# Mutational trials on a nanobody against a putative isochorismatase family protein

The target is a putative isochorismatase family protein from an uncultured archaeon.

Target sequence: MKKAIIVADMLNDFVTGRLGSVRAQKIVPNIANLIKKARKQGIPIIYLRDVHTPTDREMKIWGEHAMKGTKGSEIIPELKPESADIVIEKRWYGGFPNTGLPEILKKMGIDTLIFTGVSTDICIQNDVAFAYFSGFDTIVLRDSTASIDEEAHEYALKYMKNIYGTEITTSDRVL

Starting nanobody (VHH) sequence: DVQLQASGGGSVQAGGSLRLSCVASQNVSDLSLVGWYRQVPGSQRERVALIYGRPIRYAGSVEGRFTISRDNAKNSIYLQMNNLKPEDSAVYYCRADRTSEYWGQGTQVTVSS

A model of the two together, with the target as the first chain:
């Protein structure tokens, strides 16, 4: 079993900026501690980073966010990628469509993905779905994922557990 | 810090309407999330309506009857409540997020049959 950690959309716009929340801020220390521990064990860290242009379809729903070339699209300083880490830019709710992520994971021999970041009911849930369809085992960390809506967060966790067999656990138990 | 002042509660008969107001100390356009929650004694606060970006989320029990809106010129968040039912009776709290979660002090809504 070979694992990688996904850090999804921990960007300025989604943590403290235009679409940020206290719930997103609260998971930052958990993710920071996890990725530090994972690096010591040689476990790959893969960042998924929203990077949009004004014509992207999401603009009709959310307005401008995580725009290319802006601080809003930058990963927060507390979770800054290191040189060995992988950063995947995406334009959709998930990091699999048209990004090369599945090919990278296959080349690395990764069979299990540990998901952290935001939002549990949007990007995380969609990434888990694509990972499941692509043959990966999935783990979601309830204390390292967040939504602005607590009810939606809990429902998404239950959905992924029941529908995809996703293991739901915590950052202090997963490694 | 964001200060929120909620008002507009009161007593109304079933089928009636009320409009709740929440005045913010900062420009509401700078807030990532604004919303309304409600609480009856002995229960947890439950989400009634939220604006996050452009999307609006409503509790199923109020969908079609309640409308959340914001007015940037007045730094205000509103909840229009139509066709009120006795089970809508609660203390209603406005919420806003920025760097912290901020809550208004609450306004009582009482719906009599």
């Amino acid at each position: 079993m070979k694992k990688a950690i996904i850090v999804a959309d921990m960007l300025n716009d989604f943590v403290t900026g235009r679409l940020g929340s206290v719930r997103a801020q609260k998971i930052v220390p958990n993710i920071a501690n996890l990725i530090k521990k994972a690096r010591k064990q040689g476990i790959p860290i893969i960042y998924l980073r929203d990077v949009h242009t004004p014509t992207d379809r999401e603009m009709k729903i959310w307005g401008e966010h995580a725009m290319k070339g802006t601080k809003g699209s930058e990963i927060i300083p507390e979770l800054k990628p290191e040189s060995a880490d992988i950063v995947i830019e995406k334009r959709w709710y998930g990091g699999f469509p048209n990004t090369g992520l599945p090919e990278i994971l296959k080349k690395m021999g990764i069979d299990t993905l540990i998901f952290t970041g935001v939002s549990t009911d949007i990007c995380i849930q969609n990434d888990v779905a694509f990972a499941y369809f692509s043959g990966f085992d999935t783990i979601v960390l309830r204390d390292s994922t967040a939504s602005i809506d607590e009810e939606a967060h809990e429902y998404a966790l239950k959905y992924m557990k029941n529908i995809y067999g996703t293991e739901i656990t915590t950052s202090d138990r997963v490694l | 810090d964001v200060q929120l002042q909620a008002s507009g509660g009161g007593s109304v008969q079933a089928g009636g309407s009320l409009r709740l107001s929440c005045v913010a100390s900062q420009n509401v356009s700078d807030l990532s999330l604004v919303g309304w929650y409600r609480q009856v004694p002995g229960s947890q606060r439950e989400r009634v309506a939220l604006i996050y970006g452009r999307p609006i989320r409503y509790a199923g029990s109020v969908e079609g009857r309640f409308t959340i809106s914001r007015d940037n010129a007045k730094n205000s968040i509103y909840l229009q409540m139509n066709n009120l039912k006795p089970e809508d009776s609660a203390v209603y709290y406005c919420r806003a997020d920025r760097t912290s979660e901020y809550w208004g002090q609450g306004t009582q809504v009482t719906v009599s049959s």

All structures here are computed, and every binding outcome is inferred from them rather than measured.

Trial 1. The model suggests that R54D+S100W leaves affinity for the target lower than before. In the starting binder, R54 in CDR2 hydrogen bonds to the backbone of target M59 and K60 and rests on I61, while S100 in CDR3 only grazes target V22. The variant cannot be placed reliably on the target. Either the charge reversal or the bulky indole could be responsible, and neither is kept.

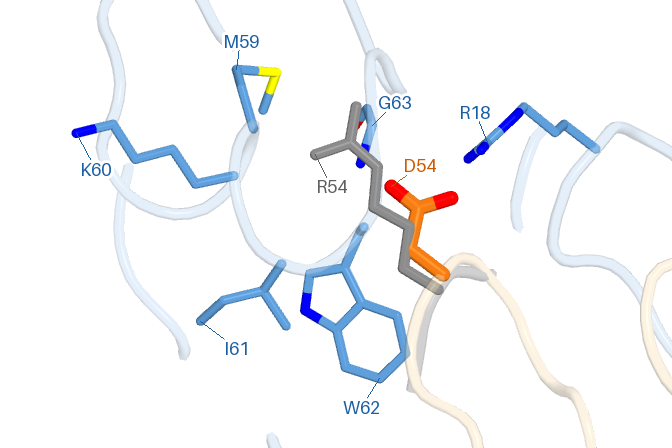
R54D near target M59, K60 and I61, with the old side chain in gray, the new one in orange and target residues in blue. Only one of the repeated predictions is pictured each time, with dashes for its possible hydrogen bonds; only those that persist from model to model count as bonds in the text.

Trial 2. The P55S+R57G variant is predicted to perform worse than the running best, still the starting design. In CDR2, P55 lies against target I61 and W62, and R57 forms salt bridges with target D121 and D149. No dependable binding mode emerges for the variant, plausibly because it gives up both a nonpolar ring and a complementary charge.

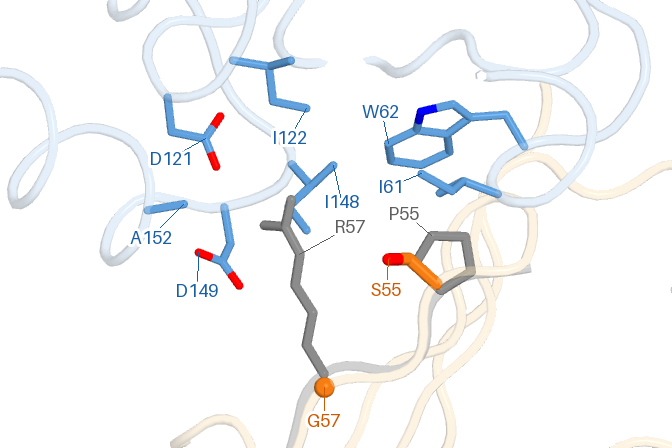
P55S and R57G with target I61, W62, D121 and D149.

Trial 3. G53R+T99R likely makes a better binder than the running best. In CDR2, G53 only brushes target L19, whereas R53 packs against target R18 and L19, despite sharing the charge of R18. In CDR3, T99 skims target V22 and Q25, whereas R99 rests on target T16 and hydrogen bonds through its backbone to Q25. Binder D97 also gains packing on target S21 and a hydrogen bond to the V22 backbone, and binder R57 settles against target D149. The broader interface may explain the gain, though neither mutation is isolated. Both are carried forward.

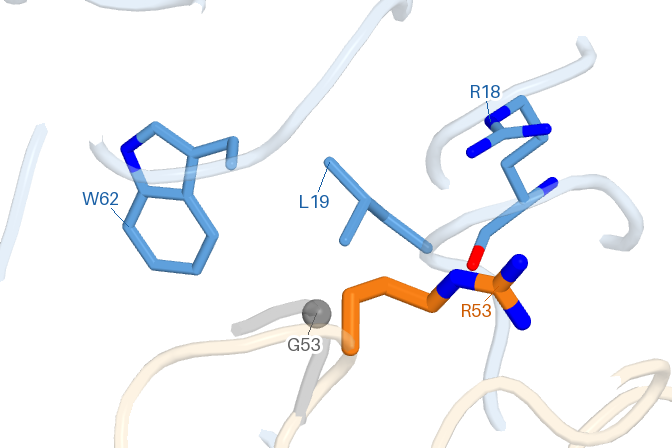
G53R beside target R18, L19 and W62.

Trial 4. The S100A variant's affinity is estimated to be close to that of the running best. Serine and alanine at this CDR3 position both make only marginal contact with target V22, so the hydroxyl appears to contribute little. S100 stays.

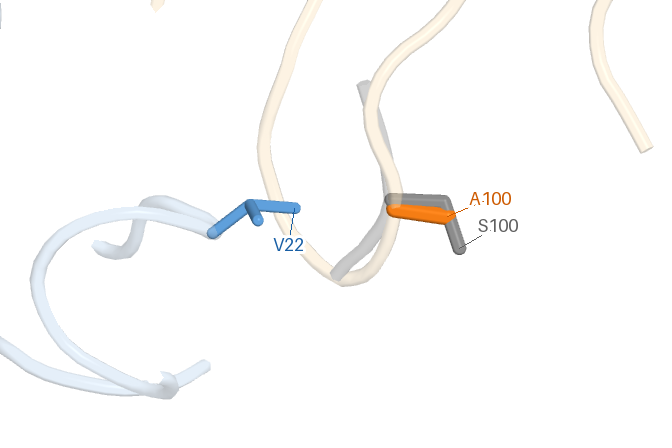
S100A beside target V22.

Trial 5. With L33M, predicted affinity improves. This CDR1 residue packs against target I148 before and after. Elsewhere, binder D97 gains contact with target I148, and the backbone of framework residue R47 hydrogen bonds to target E151. Flexible, unbranched methionine may fit the isoleucine more comfortably and let its neighbours settle. M33 joins the running best.

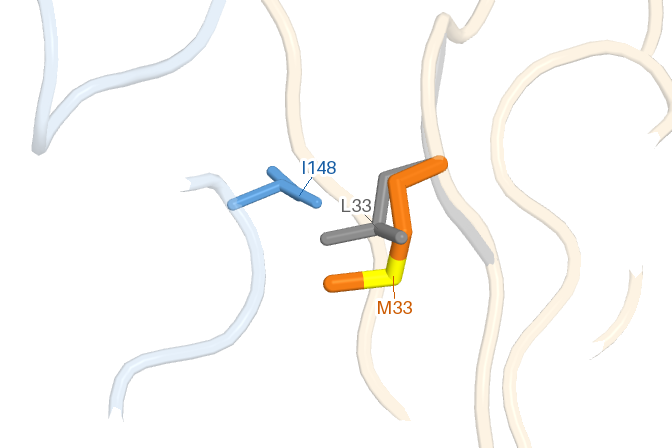
L33M beside target I148.

Trial 6. Against the running best, which now carries M33, S100A likely ties on binding. The position again just grazes target V22 with either side chain, and the mutation is not adopted.

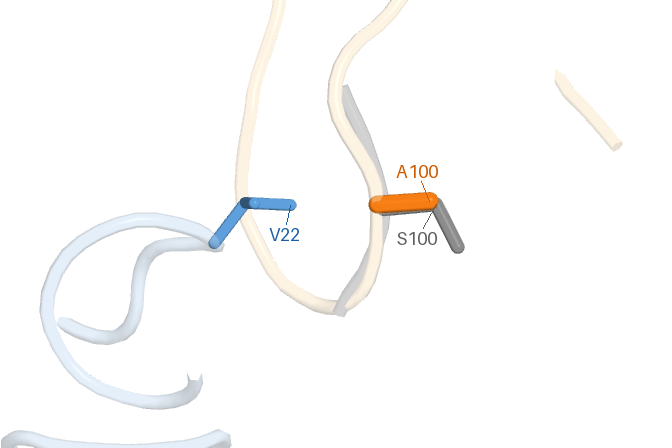
S100A with target V22.

Trial 7. The model suggests that S32I+P55D leaves affinity far lower than before. S32 in CDR1 sits against target L19 and hydrogen bonds to the G20 backbone, and binder P55 rests on target W62. The variant has no trustworthy placement. Isoleucine cannot supply the side-chain hydrogen bond, and aspartate brings charge to a nonpolar contact, so either could be at fault. Both are dropped.

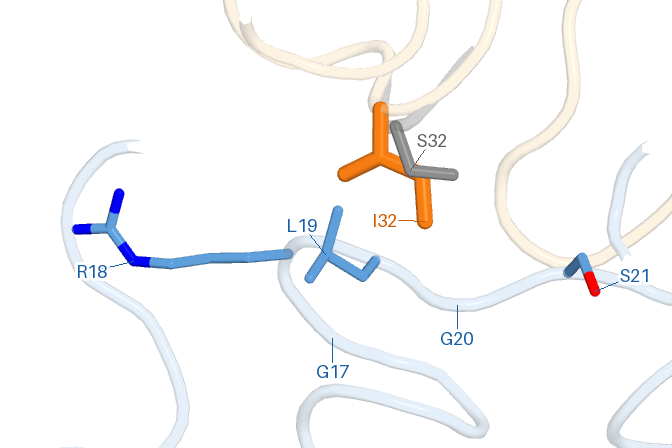
S32I, with the variant laid onto the earlier design's pose, near target R18, L19 and G20.

Trial 8. The S32N+R98T variant is predicted to perform far worse than the running best. Binder N32 keeps the serine's contacts with target L19 and G20 and adds a hydrogen bond to the L19 backbone. In CDR3, R98 hydrogen bonds to the backbone of target T16 and G17, packs on G17, and bonds through its own backbone to target S21 and Q25; T98 merely brushes target G20. Binder Y52, R54 and D97 lose packing on target L19, W62 and S21, respectively. New contacts, including a salt bridge from binder E101 to target R23, evidently do not compensate. Loss of the R98 network is a plausible cause, but N32 may contribute. Neither mutation is kept.

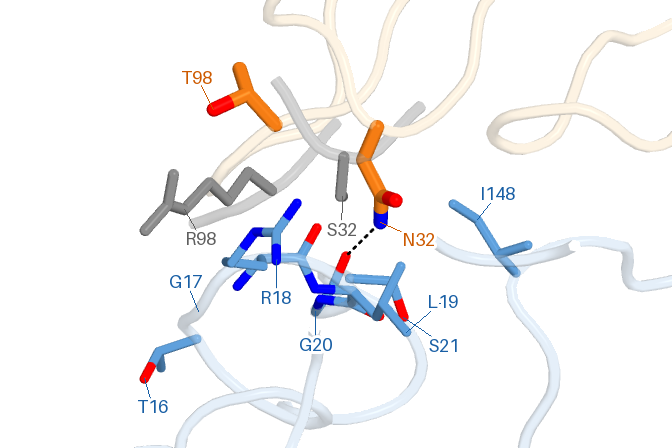
S32N and R98T along target T16, G17, L19, G20 and S21.

Trial 9. R53K+R98L likely makes a much poorer binder than the running best. Binder R53 lies on target L19 near R18, and binder R98 holds the backbone around target T16 and G17. The variant's contacts cannot be assigned with confidence. Lysine preserves the charge at 53, whereas leucine cannot make the side-chain hydrogen bonds at 98, which points to R98L without proving it. The pair is discarded.

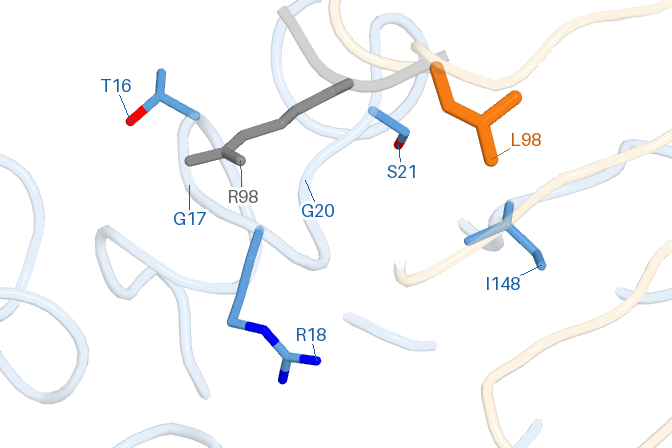
R98L near target T16, G17 and S21.

Trial 10. The L31F variant's affinity is estimated to be higher than that of the running best. Neither leucine nor phenylalanine at this CDR1 position touches the target consistently. The only new feature is that binder R54 approaches the like-charged target R18, so the contacts do not explain the gain. F31 is carried forward.

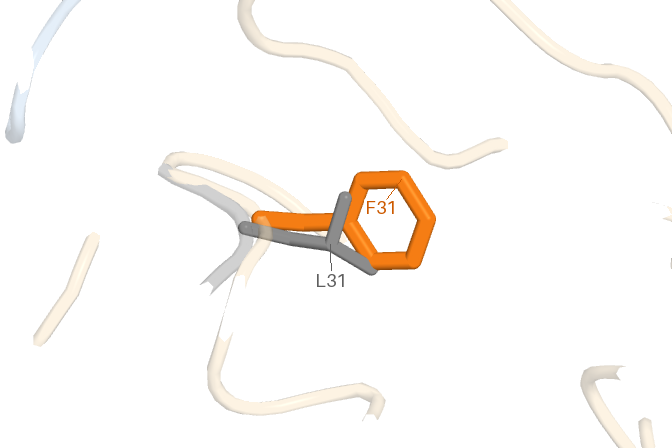
L31F, with no target residue close enough to be drawn.

Trial 11. With M33F+P55E, predicted affinity worsens sharply. Binder M33 packs on target I148 and binder P55 on target W62, but the variant finds no convincing orientation. A rigid ring may crowd the first site, or a carboxylate may suit the second poorly. The running best is unchanged.

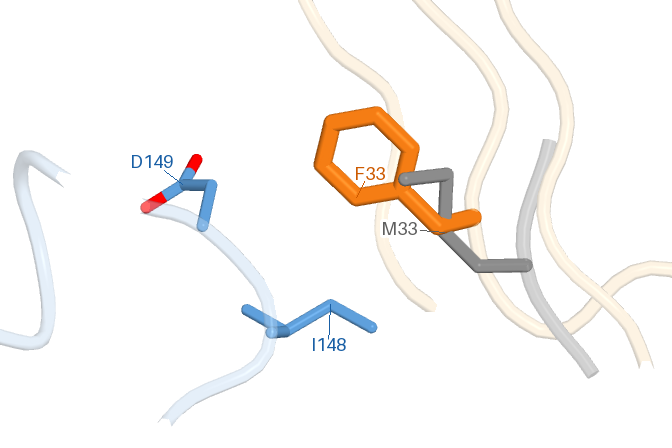
M33F near target I148 and D149.

Trial 12. Against the running best, R57K likely loses on binding by a wide margin. Binder R57 forms salt bridges with target D121 and D149 and packs against D149; with lysine, the complex is no longer modelled reliably. Since charge is conserved, this acidic site appears to need arginine's reach or its broad guanidinium group, which can engage neighbouring carboxylates together. R57 stays.

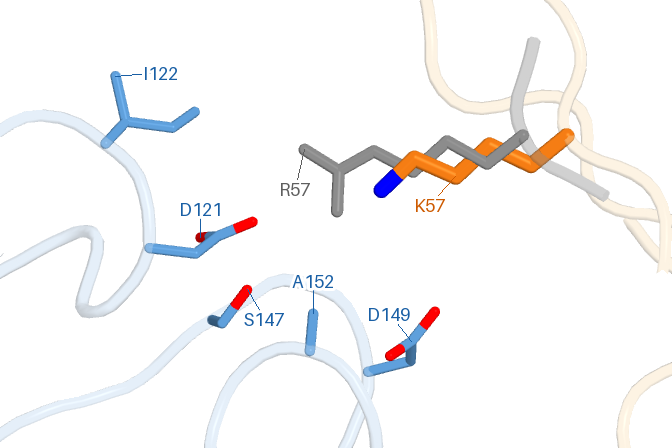
R57K near target D121 and D149.

Trial 13. The model suggests that R53G+R54G leaves affinity higher than before. Binder R53 packs on target R18 and L19 and hydrogen bonds to the R18 backbone. Binder R54 bonds to the backbone of target M59 and K60 and lies on I61 and W62. The glycines retain only glancing contacts, but binder P55 regains target I61, and binder R47 regains its salt bridge with target E151. Both arginines sit near target R18, so relief of repulsion, or a more pliable CDR2, may outweigh the lost contacts. Both mutations are kept, returning position 53 to its starting residue.

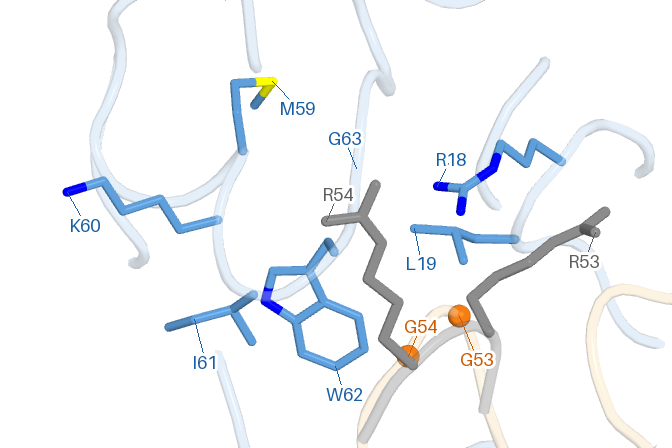
R53G and R54G near target R18, L19, I61 and W62.

Trial 14. The R99W+S100P variant is predicted to perform worse than the running best. Binder W99 spreads over target T16, S21, V22 and Q25 but lacks the backbone hydrogen bond that R99 makes to Q25, and binder R98 loses its own bond to that residue. P100, like serine, hardly reaches target V22. Either mutation may shift the CDR3 backbone, at a cost the added packing does not repay. Both are dropped.

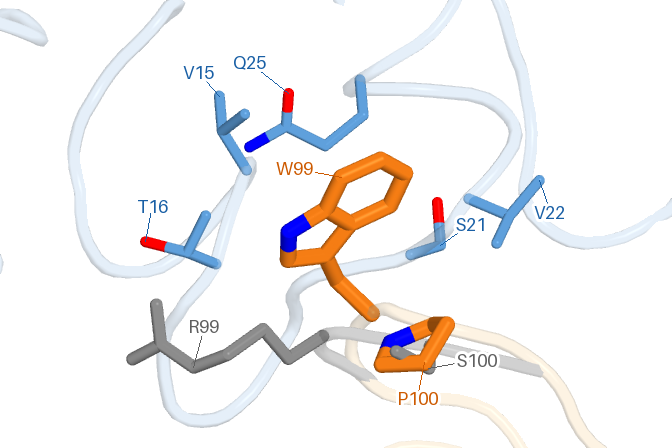
R99W and S100P near target T16, S21, V22 and Q25.

Trial 15. S32T+P55E likely makes a much poorer binder than the running best. Binder T32 keeps the serine's contacts with target L19 and G20 and adds packing on G20. Binder E55 stays on target W62 but loses the proline's contact with I61. In CDR3, D97 loses its contacts with target S21 and V22, and R98 its packing on target G17. The larger side chains may unseat the binder, though their effects cannot be separated. Neither is retained.

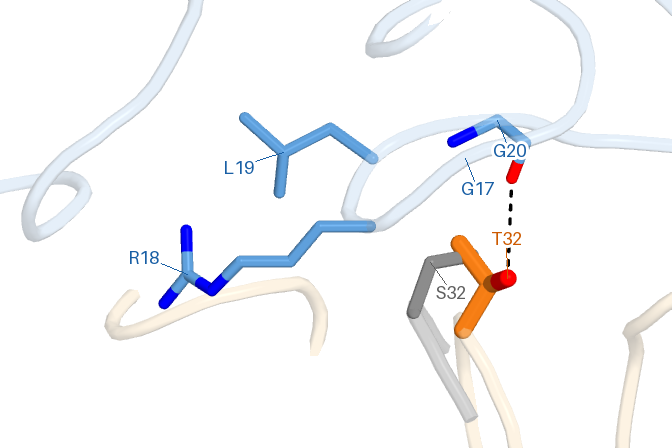
S32T beside target L19 and G20.

Trial 16. The S32D variant's affinity is estimated to be far lower than that of the running best. Binder D32 packs on target R18 and L19 and gains a salt bridge with R18, but loses the serine's hydrogen bond to the target G20 backbone. A small, neutral side chain seems to suit this loop better than a charge pair does. S32 stays.

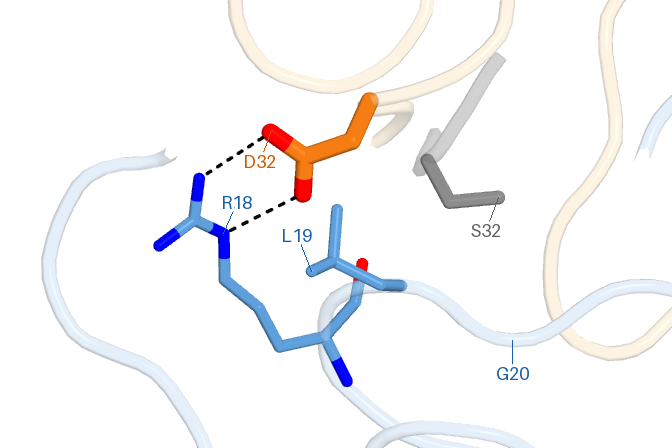
S32D beside target R18, L19 and G20.

The best design overall comes from trial 13 and differs from the start by L31F+L33M+R54G+T99R. It is predicted to bind far better than the starting nanobody, and its interface is modelled with confidence.

Final sequence: DVQLQASGGGSVQAGGSLRLSCVASQNVSDFSMVGWYRQVPGSQRERVALIYGGPIRYAGSVEGRFTISRDNAKNSIYLQMNNLKPEDSAVYYCRADRRSEYWGQGTQVTVSS

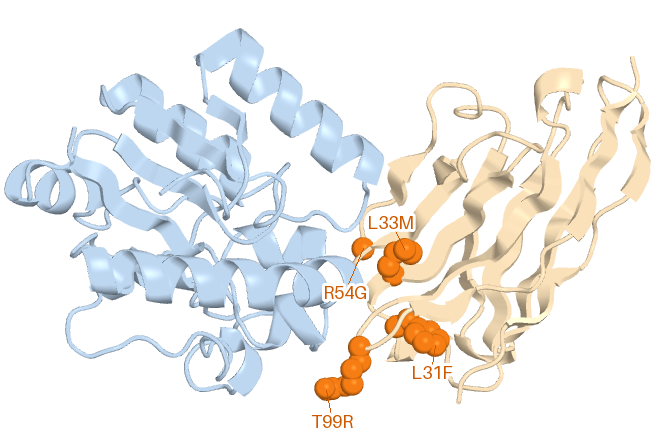
The final complex, with the target in pale blue, the binder in pale orange and side chains that differ from the start as orange spheres.

The predictions favor a binder that meets the target's acidic patch with arginines: R57 for target D121 and D149, and framework R47 for target D149 and E151. Along target T16 to Q25, they favor hydrogen bonds involving backbone, supplied by a small S32 together with Y52, D97, R98 and R99. Nonpolar contacts complete the interface, with binder M33 on target I148, binder P55 on target I61 and W62, and binder Y52 on target L19, W62 and I148. Phenylalanine is preferred to leucine at binder position 31 for no evident reason, and serine and alanine serve equally at 100.

In the binder, the predictions disfavor lysine at 57, aspartate at 32, and paired arginines in place of glycines at 53 and 54, near target R18. Other larger residues at 32, polar or acidic residues at 55, phenylalanine at 33, replacements of R98 and R99W+S100P also fare poorly, although that evidence comes only from combined mutations.